The target is a sigma-70 family RNA polymerase sigma factor from an unclassified Wolbachia, possibly just one domain of it.

Target sequence: MLIPTTSLCINSSTNLTQYIAEVRKFPMLSQEEEVRLAKNWHQYKDISSAHKLITSHLNLVVKIAMKFKNYGLLLMDLVMEGNMGLMHAVKKFNPDLGFRFSTYAVWWIEASIKDFILKSWSFVKIGTTQAQRKLFFSLRKIKKRILQYTNR

Starting nanobody, numbered sequentially along the chain like the target: EVQLQASGGGFVQPGGSLRLSCAASGYTIDIYAMGWFRQAPGKEREFVSAIENYPSTNTYYADSVKGRFTISRDNSKNTVYLQMNSLRAEDTATYYCAPARPLSGGRFVPVYDYWGQGTQVTVSS

In silico complex, binder last:
């Protein structure tokens, strides 16, 4: 998903539905295959192995992006930013640690999406520091807790 | 956001058993490795156990609980469990569940953005 400027991007709702249908076709990898592909990528820089790791986890990116659909941004934009996080995870993953790739990749994907949301939300861009990022995301938690108390 | 409710704690004598539950609302936990962590008064929070996300069922345990504790998950109920057997006084702590980020050496750290309320386990004669 490296060319988002095609005519598919012009028709955004159709593009998202087609994208989701296509990414669901990629099969889940076994742990043994994950390790083999990751080692091929790190040892030989085998682009085919990196692509297979990426494509087998594109559906995971969609699932993660859906957690953030309520921030007023296009889901397809969140997915594309999550895909960037997935690519970083492929580059950084150490297959010798005994964890599945997805266990590691989730956090890279979420970090990329959260960073995109923060940069895109105009009220937060003023004086954006790490402390202000924490405040932004924590205020949603506080509001949710207050609403729960009122339902008791 | 994500809400995690840990429950099942209580008072128990040494050698006894408890089963902790951690139910999630507002998201599906099958995309996260999930972990149990504990904190005794005056001590730092420590890793207890973790279970990887679907489709993997790999489990991990701190050395101090291996053979006594068993982590499991039921994705249809969006819930993670910790079966604690042969409890000891040193297991006394507040137990927390959270999505877990992997470290080297078979250990995990909690993701604080999802840190829920804990459940107290007290092992005393």
């Amino acid at each position: 998903m490296l060319i988002p400027t095609t005519s598919l991007c012009i028709n955004s709702s159709t593009n998202l539905t087609q994208y989701i249908a296509e990414v669901r076709k990629f099969p889940m990898l076994s742990q043994e295959e994950e390790v083999r592909l990751a080692k091929n990528w790190h040892q030989y820089k085998d682009i085919s192995s990196a692509h297979k790791l990426i494509t087998s986890h594109l559906n995971l990116v969609v699932k993660i992006a859906m957690k953030f659909k309520n921030y007023g941004l296009l889901l397809m934009d969140l997915v594309m930013e999550g895909n960037m996080g997935l690519m970083h995870a492929v580059k950084k993953f150490n297959p010798d640690l005994g964890f599945r790739f997805s266990t590691y990749a989730v956090w890279w994907i979420e970090a990329s999406i959260k960073d995109f949301i923060l940069k895109s939300w105009s009220f937060v861009k003023i004086g954006t520091t790490q402390a202000q990022r924490k405040l932004f995301f924590s205020l949603r938690k506080i509001k949710k807790r207050i609403l729960q108390y009122t339902n008791r | 956001e994500v809400q995690l409710q840990a429950s099942g704690g209580g008072f128990v004598q040494p050698g006894g058993s408890l089963r902790l539950s951690c139910a999630a609302s507002g998201y599906t936990i099958d995309i996260y490795a999930m972990g149990w962590f504990r904190q005794a008064p005056g001590k730092e929070r420590e890793f207890v156990s973790a279970i990887e996300n679907y489709p993997s069922t790999n489990t991990y345990y701190a050395d101090s609980v291996k053979g006594r504790f068993t982590i499991s998950r039921d994705n249809s109920k969006n819930t993670v469990y910790l079966q604690m057997n042969s409890l000891r006084a040193e297991d006394t702590a507040t137990y927390y569940c959270a999505p877990a980020r992997p470290l080297s050496g078979g250990r995990f750290v909690p993701v604080y953005d999802y840190w829920g309320q804990g459940t107290q386990v007290t092992v005393s004669s």

Nothing here was measured: every structure and every effect on binding is a computed prediction.

The first variant is Ser56Asn + Phe108Ile + Asp113Tyr. Binder Ser56 in CDR2 grazes target Arg100, while in CDR3, Phe108 rests on target Phe99 and the Asp113 backbone hydrogen-bonds to target Lys141. The predicted effect on binding is unfavorable, so the starting design remains the current lead. Asn56 and Ile108 keep the same partners, but Tyr113 has no stable contact. Removing a negative charge beside a lysine may contribute.

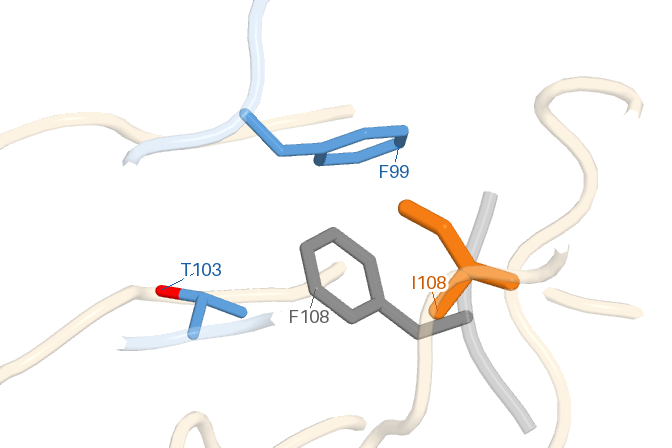
Phe108Ile near target Phe99 and Thr103, with the old side chain gray, the new one orange and target residues blue. Only one of the repeated predictions is pictured each time, with dashes for its possible hydrogen bonds; the text follows the consensus of the predictions, so the two can differ.

Pro55Leu + Ser104Gly changes a CDR2 proline lying against target Met28 and a CDR3 serine that brushes target Leu97. The modelled complex seems more tightly bound, and this variant becomes the current lead. Leu55 reaches target Leu60 and Ser102 as well as Met28, and binder Tyr54 now meets target Lys63. Gly104 only skims target Leu97 and Phe99. The longer side chain at 55 plausibly covers more nonpolar surface, though the two mutations are not separated.

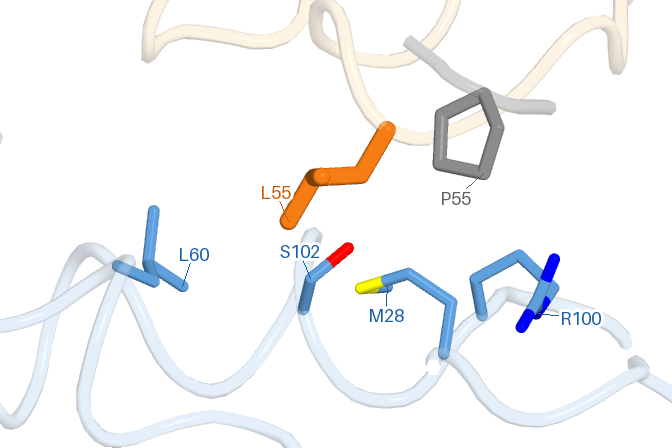
Pro55Leu with target Met28, Leu60, Arg100 and Ser102.

Tyr54Pro + Leu55Phe + Ser56Leu alters three consecutive CDR2 residues, which contact target Lys63, the Met28 patch and Arg100, respectively. In the prediction, the binder may well bind far less avidly, and the variant is dropped. No reliable placement emerges. Proline restricts the backbone and the other two add bulk, so the loop may no longer fit.

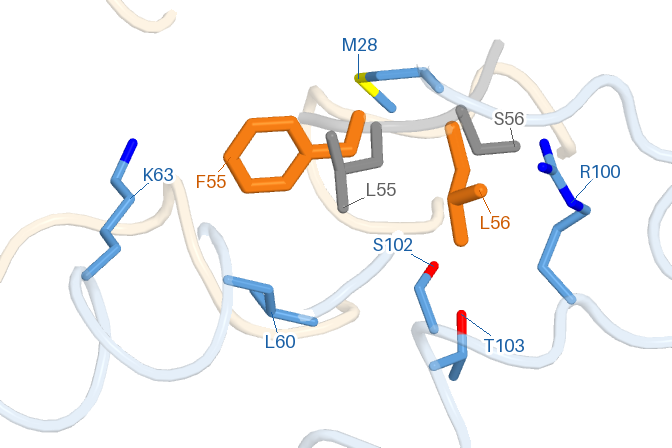
Leu55Phe and Ser56Leu with target Met28, Leu60, Lys63 and Arg100.

Asn53Ala + Pro99Ala replaces a CDR2 hydrogen-bond partner of target Ser102 and a CDR3 proline set against target Trp107. This double truncation greatly weakens predicted binding and is discarded. The complex is too uncertain to assign contacts. Alanine supplies neither the amide nor the rigid ring, and either loss could matter.

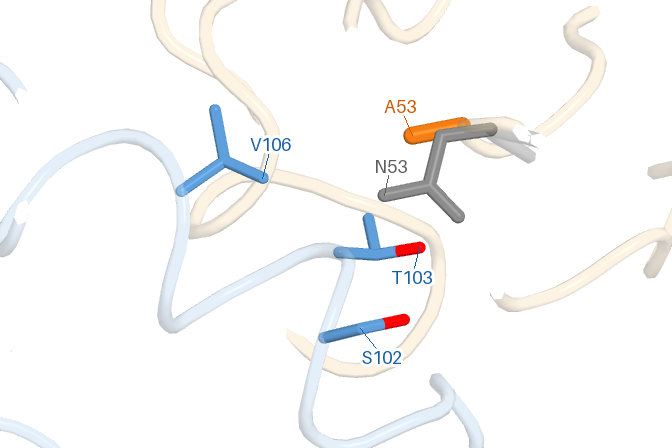
Asn53Ala overlaid on the earlier pose, near target Ser102, Thr103 and Val106.

Tyr54Phe + Phe108Trp exchanges the binder aromatics lying against target Lys63 and Phe99. The pair is expected to lower affinity, so the current lead stands. Phe54 still meets target Lys63, Trp108 sits against target Thr103 instead, and binder Glu52 picks up target Phe99. These modest shifts do not clearly explain the decline.

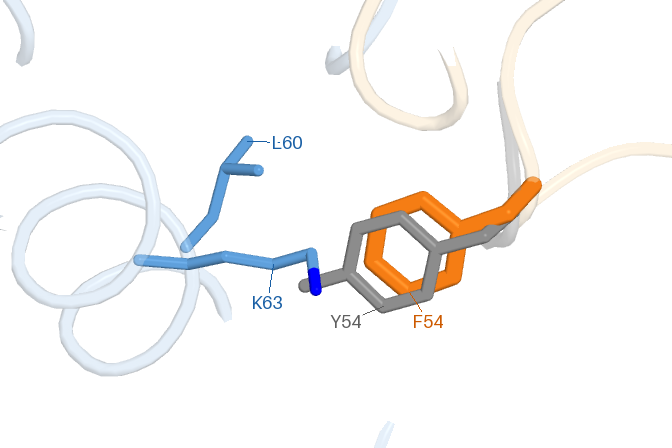
Tyr54Phe beside target Leu60 and Lys63.

Glu52Gln + Leu55Phe + Asn58Leu also falls in CDR2. Glu52 hydrogen-bonds to target Thr103 and the Arg100 backbone, Leu55 covers the Met28 patch, and Asn58 hydrogen-bonds to target Gln31. The computed verdict is strongly unfavorable, and none is kept. The binder docks differently: Gln52 has no steady partner, Phe55 lies among target Tyr19, Glu22, Val23, Phe26 and Leu58, and the binder's new Leu58 meets target Tyr19. The altered polar groups may have been holding the original orientation.

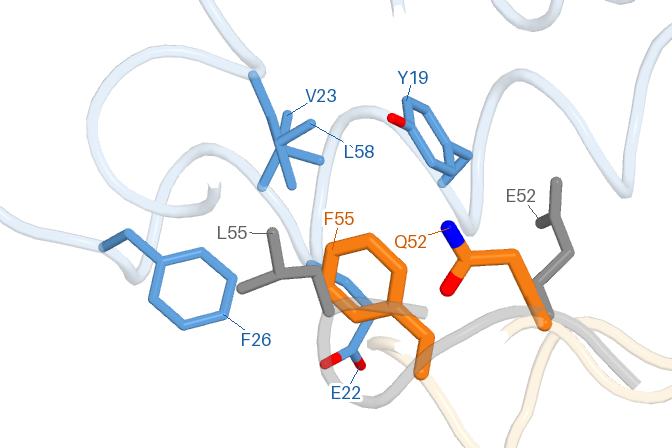
Leu55Phe and Glu52Gln in overlaid binders, with target Tyr19, Glu22, Val23 and Phe26.

In Tyr54Leu + Pro102Ile, the original tyrosine leans on target Lys63 and the CDR3 proline on target Phe99 and Thr103. The predicted effect on binding is sharply unfavorable, leaving the current lead in place. The binder finds no dependable position. Both replacements are hydrophobic, which suggests that ring shape or loop rigidity matters beyond hydrophobicity.

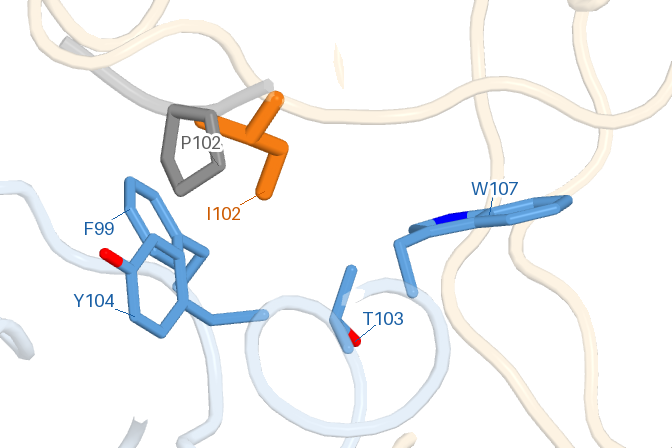
Pro102Ile with target Phe99, Thr103, Tyr104 and Trp107.

Phe108His + Tyr112Phe changes two CDR3 rings, the first against target Phe99 and the second just reaching target Trp107 and Glu110. The modelled complex seems more loosely bound, and the variant is set aside. Neither new residue holds a contact, although binder Glu52 gains target Phe99. Polar histidine may suit that aromatic neighbor poorly, and Phe112 lacks a hydroxyl to offer the target's glutamate.

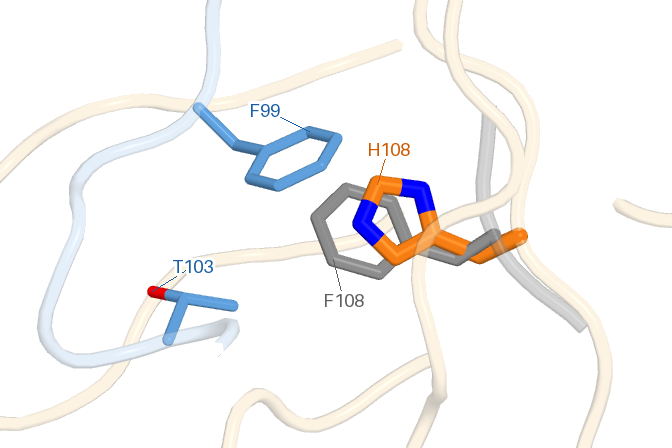
Phe108His near target Phe99 and Thr103.

Glu52Thr + Leu55Phe + Pro102Met involves the binder's hydrogen bonds to target Arg100 and Thr103, its leucine on the Met28 patch, and its proline against target Phe99 and Thr103. The binder is predicted to bind much less avidly, so these are not retained. No trustworthy arrangement results. Threonine may be too short to replace glutamate, and methionine may loosen CDR3, but the causes cannot be separated.

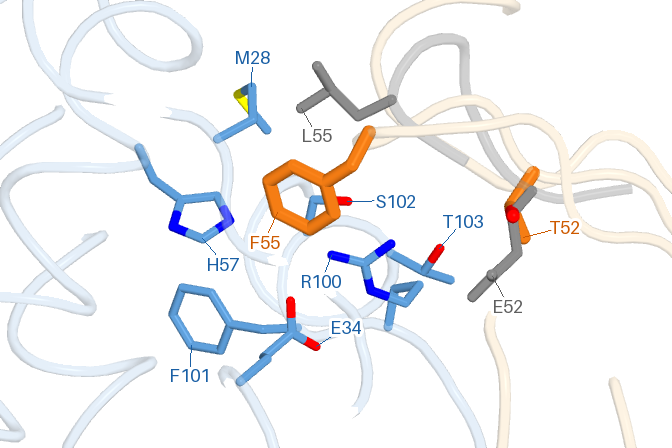
Leu55Phe and Glu52Thr overlaid on the earlier pose, near target Met28, Arg100, Ser102 and Thr103.

Next is Leu55Arg + Arg101Leu + Val109Ala. Binder Leu55 touches target Met28, Leu60 and Ser102; in CDR3, Arg101 lies on target Trp107 and Val109 has no regular partner. The combination strengthens predicted binding and becomes the current lead. Arg55 keeps target Met28 and Leu60 and adds a hydrogen bond to the target's Ser56 backbone. Leu101 spans target Trp107 and Arg145, which Ala109 also grazes. Binder Tyr112 now settles against target Trp107 and hydrogen-bonds to target Lys114.

Arginine at 55 offers both a nonpolar stem and a polar tip, while leucine at 101 may relieve repulsion from target Arg145. Both explanations are inferences, since all three mutations arrive together.

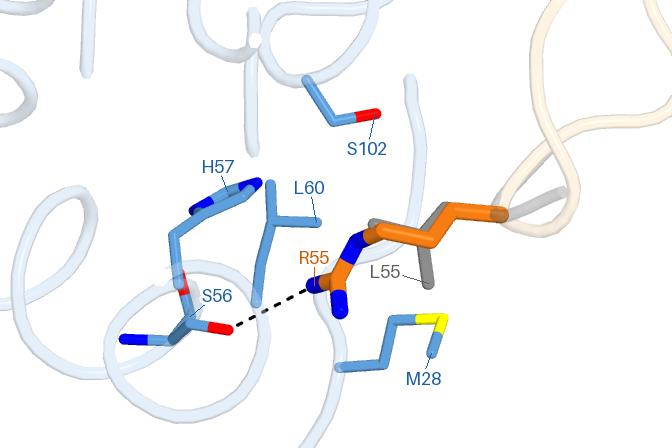
Leu55Arg with target Met28, Ser56, His57, Leu60 and Ser102.

Ile31Val + Arg55Gln + Val111Leu changes a CDR1 contact with target Lys63, the arginine just introduced, and a CDR3 contact with target Trp107 and Ile142. It is expected to lower affinity and is not adopted. Val31 adds target Leu60 and Ile64, and Leu111 adds target Lys141. Gln55 keeps target Met28 and hydrogen-bonds to target Ser102 and, through its own backbone, Arg100. However, its predecessor's bond to target Ser56 is gone, as are binder Tyr112's contacts with target Trp107 and Lys114. Those losses may outweigh the gains.

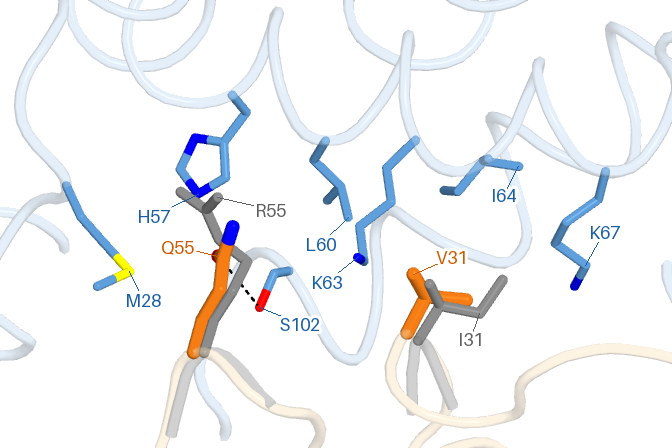
Arg55Gln and Ile31Val with target Met28, Leu60, Lys63, Ile64 and Ser102.

In Gly104Ser + Phe108Trp, the binder's glycine skims target Leu97 and Phe99, and its phenylalanine now rests on target Thr103. The computed verdict is about neutral, and the current lead is retained. Ser104 makes no lasting contact and Trp108 keeps target Thr103, while binder Leu101 and Ala109 settle against target Tyr104 and Arg145, respectively. Both mutated positions seem somewhat tolerant here, hinting that position 55 drove the earlier gain from Pro55Leu + Ser104Gly.

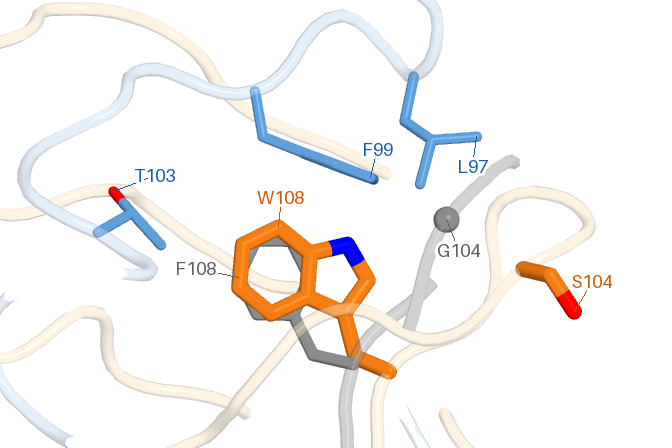
Phe108Trp and Gly104Ser near target Leu97, Phe99 and Thr103.

Arg55Tyr + Asn58Arg + Leu101Ile replaces the binder's hydrogen-bond partners for target Ser56 and Gln31, plus its leucine across target Trp107 and Arg145. The predicted effect on binding is unfavorable, so the variant is dropped. Tyr55 touches target Met28, His57 and Ser102, with a backbone bond to target Arg100, and Arg58 bonds to the target's Gly98 backbone. Ile101 adds target Ile146, and binder Ala109 closes on target Arg145. The new contacts apparently fail to compensate for the two original hydrogen bonds.

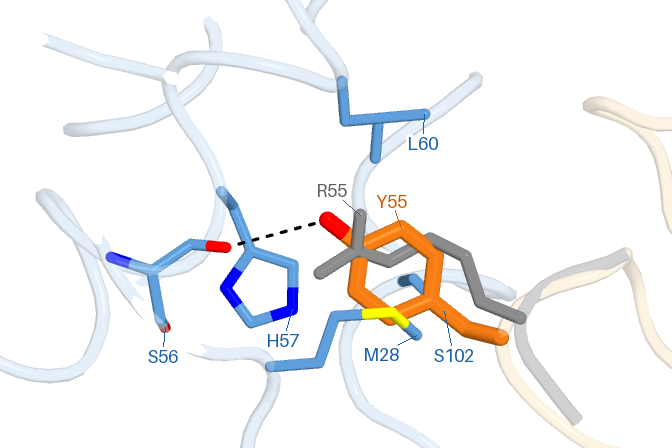
Arg55Tyr with target Met28, Ser56, His57, Leu60 and Ser102.

Asp30Gln + Tyr32Lys lies in CDR1. Asp30 forms a salt bridge with target Lys63, while Tyr32 hydrogen-bonds to target Lys67 and Glu110 and lies against target Val106 and Trp107. The modelled complex seems far more loosely bound, and the current lead stays. No credible docking emerges. Removing an acid and adding a lysine near two target lysines probably brings repulsion, on top of losing the ring.

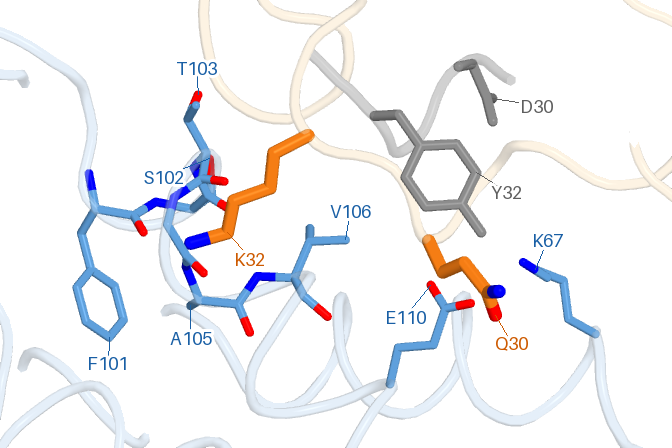
Tyr32Lys and Asp30Gln overlaid on the earlier pose, near target Lys67, Val106 and Glu110.

Tyr27Glu + Glu52Trp changes a CDR1 ring against target Lys67 and the CDR2 glutamate nestled among target Phe99, Arg100 and Thr103. In the prediction, the binder may well bind much less avidly, and neither mutation is kept. Its position becomes uncertain. Tryptophan cannot reproduce the carboxylate's hydrogen bonds and may crowd the site; the role of Glu27 is unresolved.

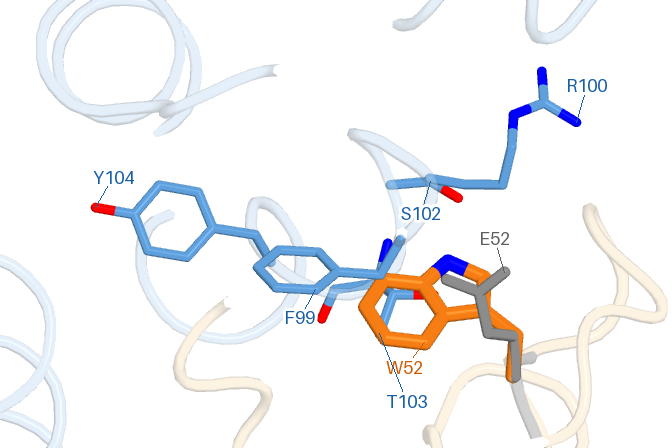
Glu52Trp overlaid on the earlier pose, with target Phe99, Arg100 and Thr103.

In Ala33Tyr + Glu52Val + Val111Met, CDR1 Ala33 grazes target Thr103, Glu52 hydrogen-bonds to that threonine and target Arg100, and Val111 touches target Trp107 and Ile142. The trio greatly weakens predicted binding and is discarded. The binder moves: Tyr33 and Val52 meet target Glu22 and Phe26, and Met111 meets target Ile47, Ala50 and His51. Added bulk and lost hydrogen bonds near target Thr103 plausibly disfavor the original site.

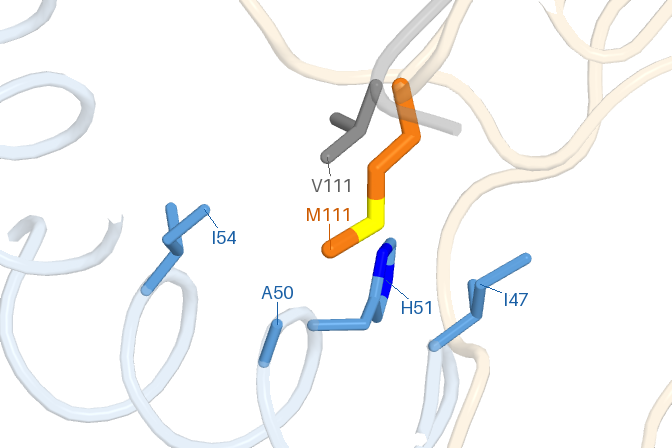
Val111Met in overlaid binders, with target Ile47, Ala50, His51 and Ile54.

The best design overall carries Pro55Arg + Arg101Leu + Ser104Gly + Val109Ala. It is predicted to bind far better than the starting nanobody, with a confidently modelled interface.

Final sequence: EVQLQASGGGFVQPGGSLRLSCAASGYTIDIYAMGWFRQAPGKEREFVSAIENYRSTNTYYADSVKGRFTISRDNSKNTVYLQMNSLRAEDTATYYCAPALPLGGGRFAPVYDYWGQGTQVTVSS

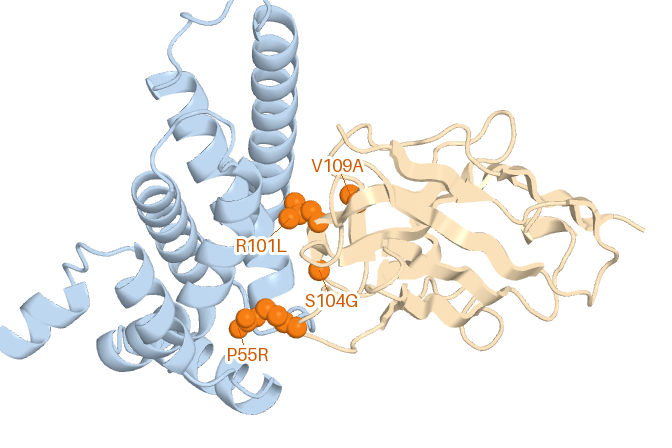
The whole final complex, with the target pale blue, the binder pale orange and side chains that differ from the start as orange spheres.

The predictions favor a binder that surrounds target Trp107 with rings and nonpolar side chains: Tyr32, Pro99, Leu101, Val111 and Tyr112. Beside this cluster, binder Pro102 fits against target Phe99, Thr103 and Tyr104. The target's lysines are best met by acids and tyrosines, with binder Asp30 at Lys63, Tyr32 at Lys67, Tyr112 at Lys114 and Asp113 at Lys141.

In CDR2, the predictions favor Glu52, Asn53 and Asn58 as hydrogen-bond partners for target Thr103, Ser102 and Gln31, respectively. Position 55 suits a long side chain that covers target Met28 and Leu60, with arginine also reaching the target's Ser56 backbone. Binder positions 104 and 108 allow some latitude.

The changes to avoid are replacing binder Glu52, Pro99 or Pro102, putting an aromatic ring at 55, and placing positive charge near target Lys63, Lys67 or Arg145. Each appears only alongside other mutations, so these remain inferences about what the predictions disfavor.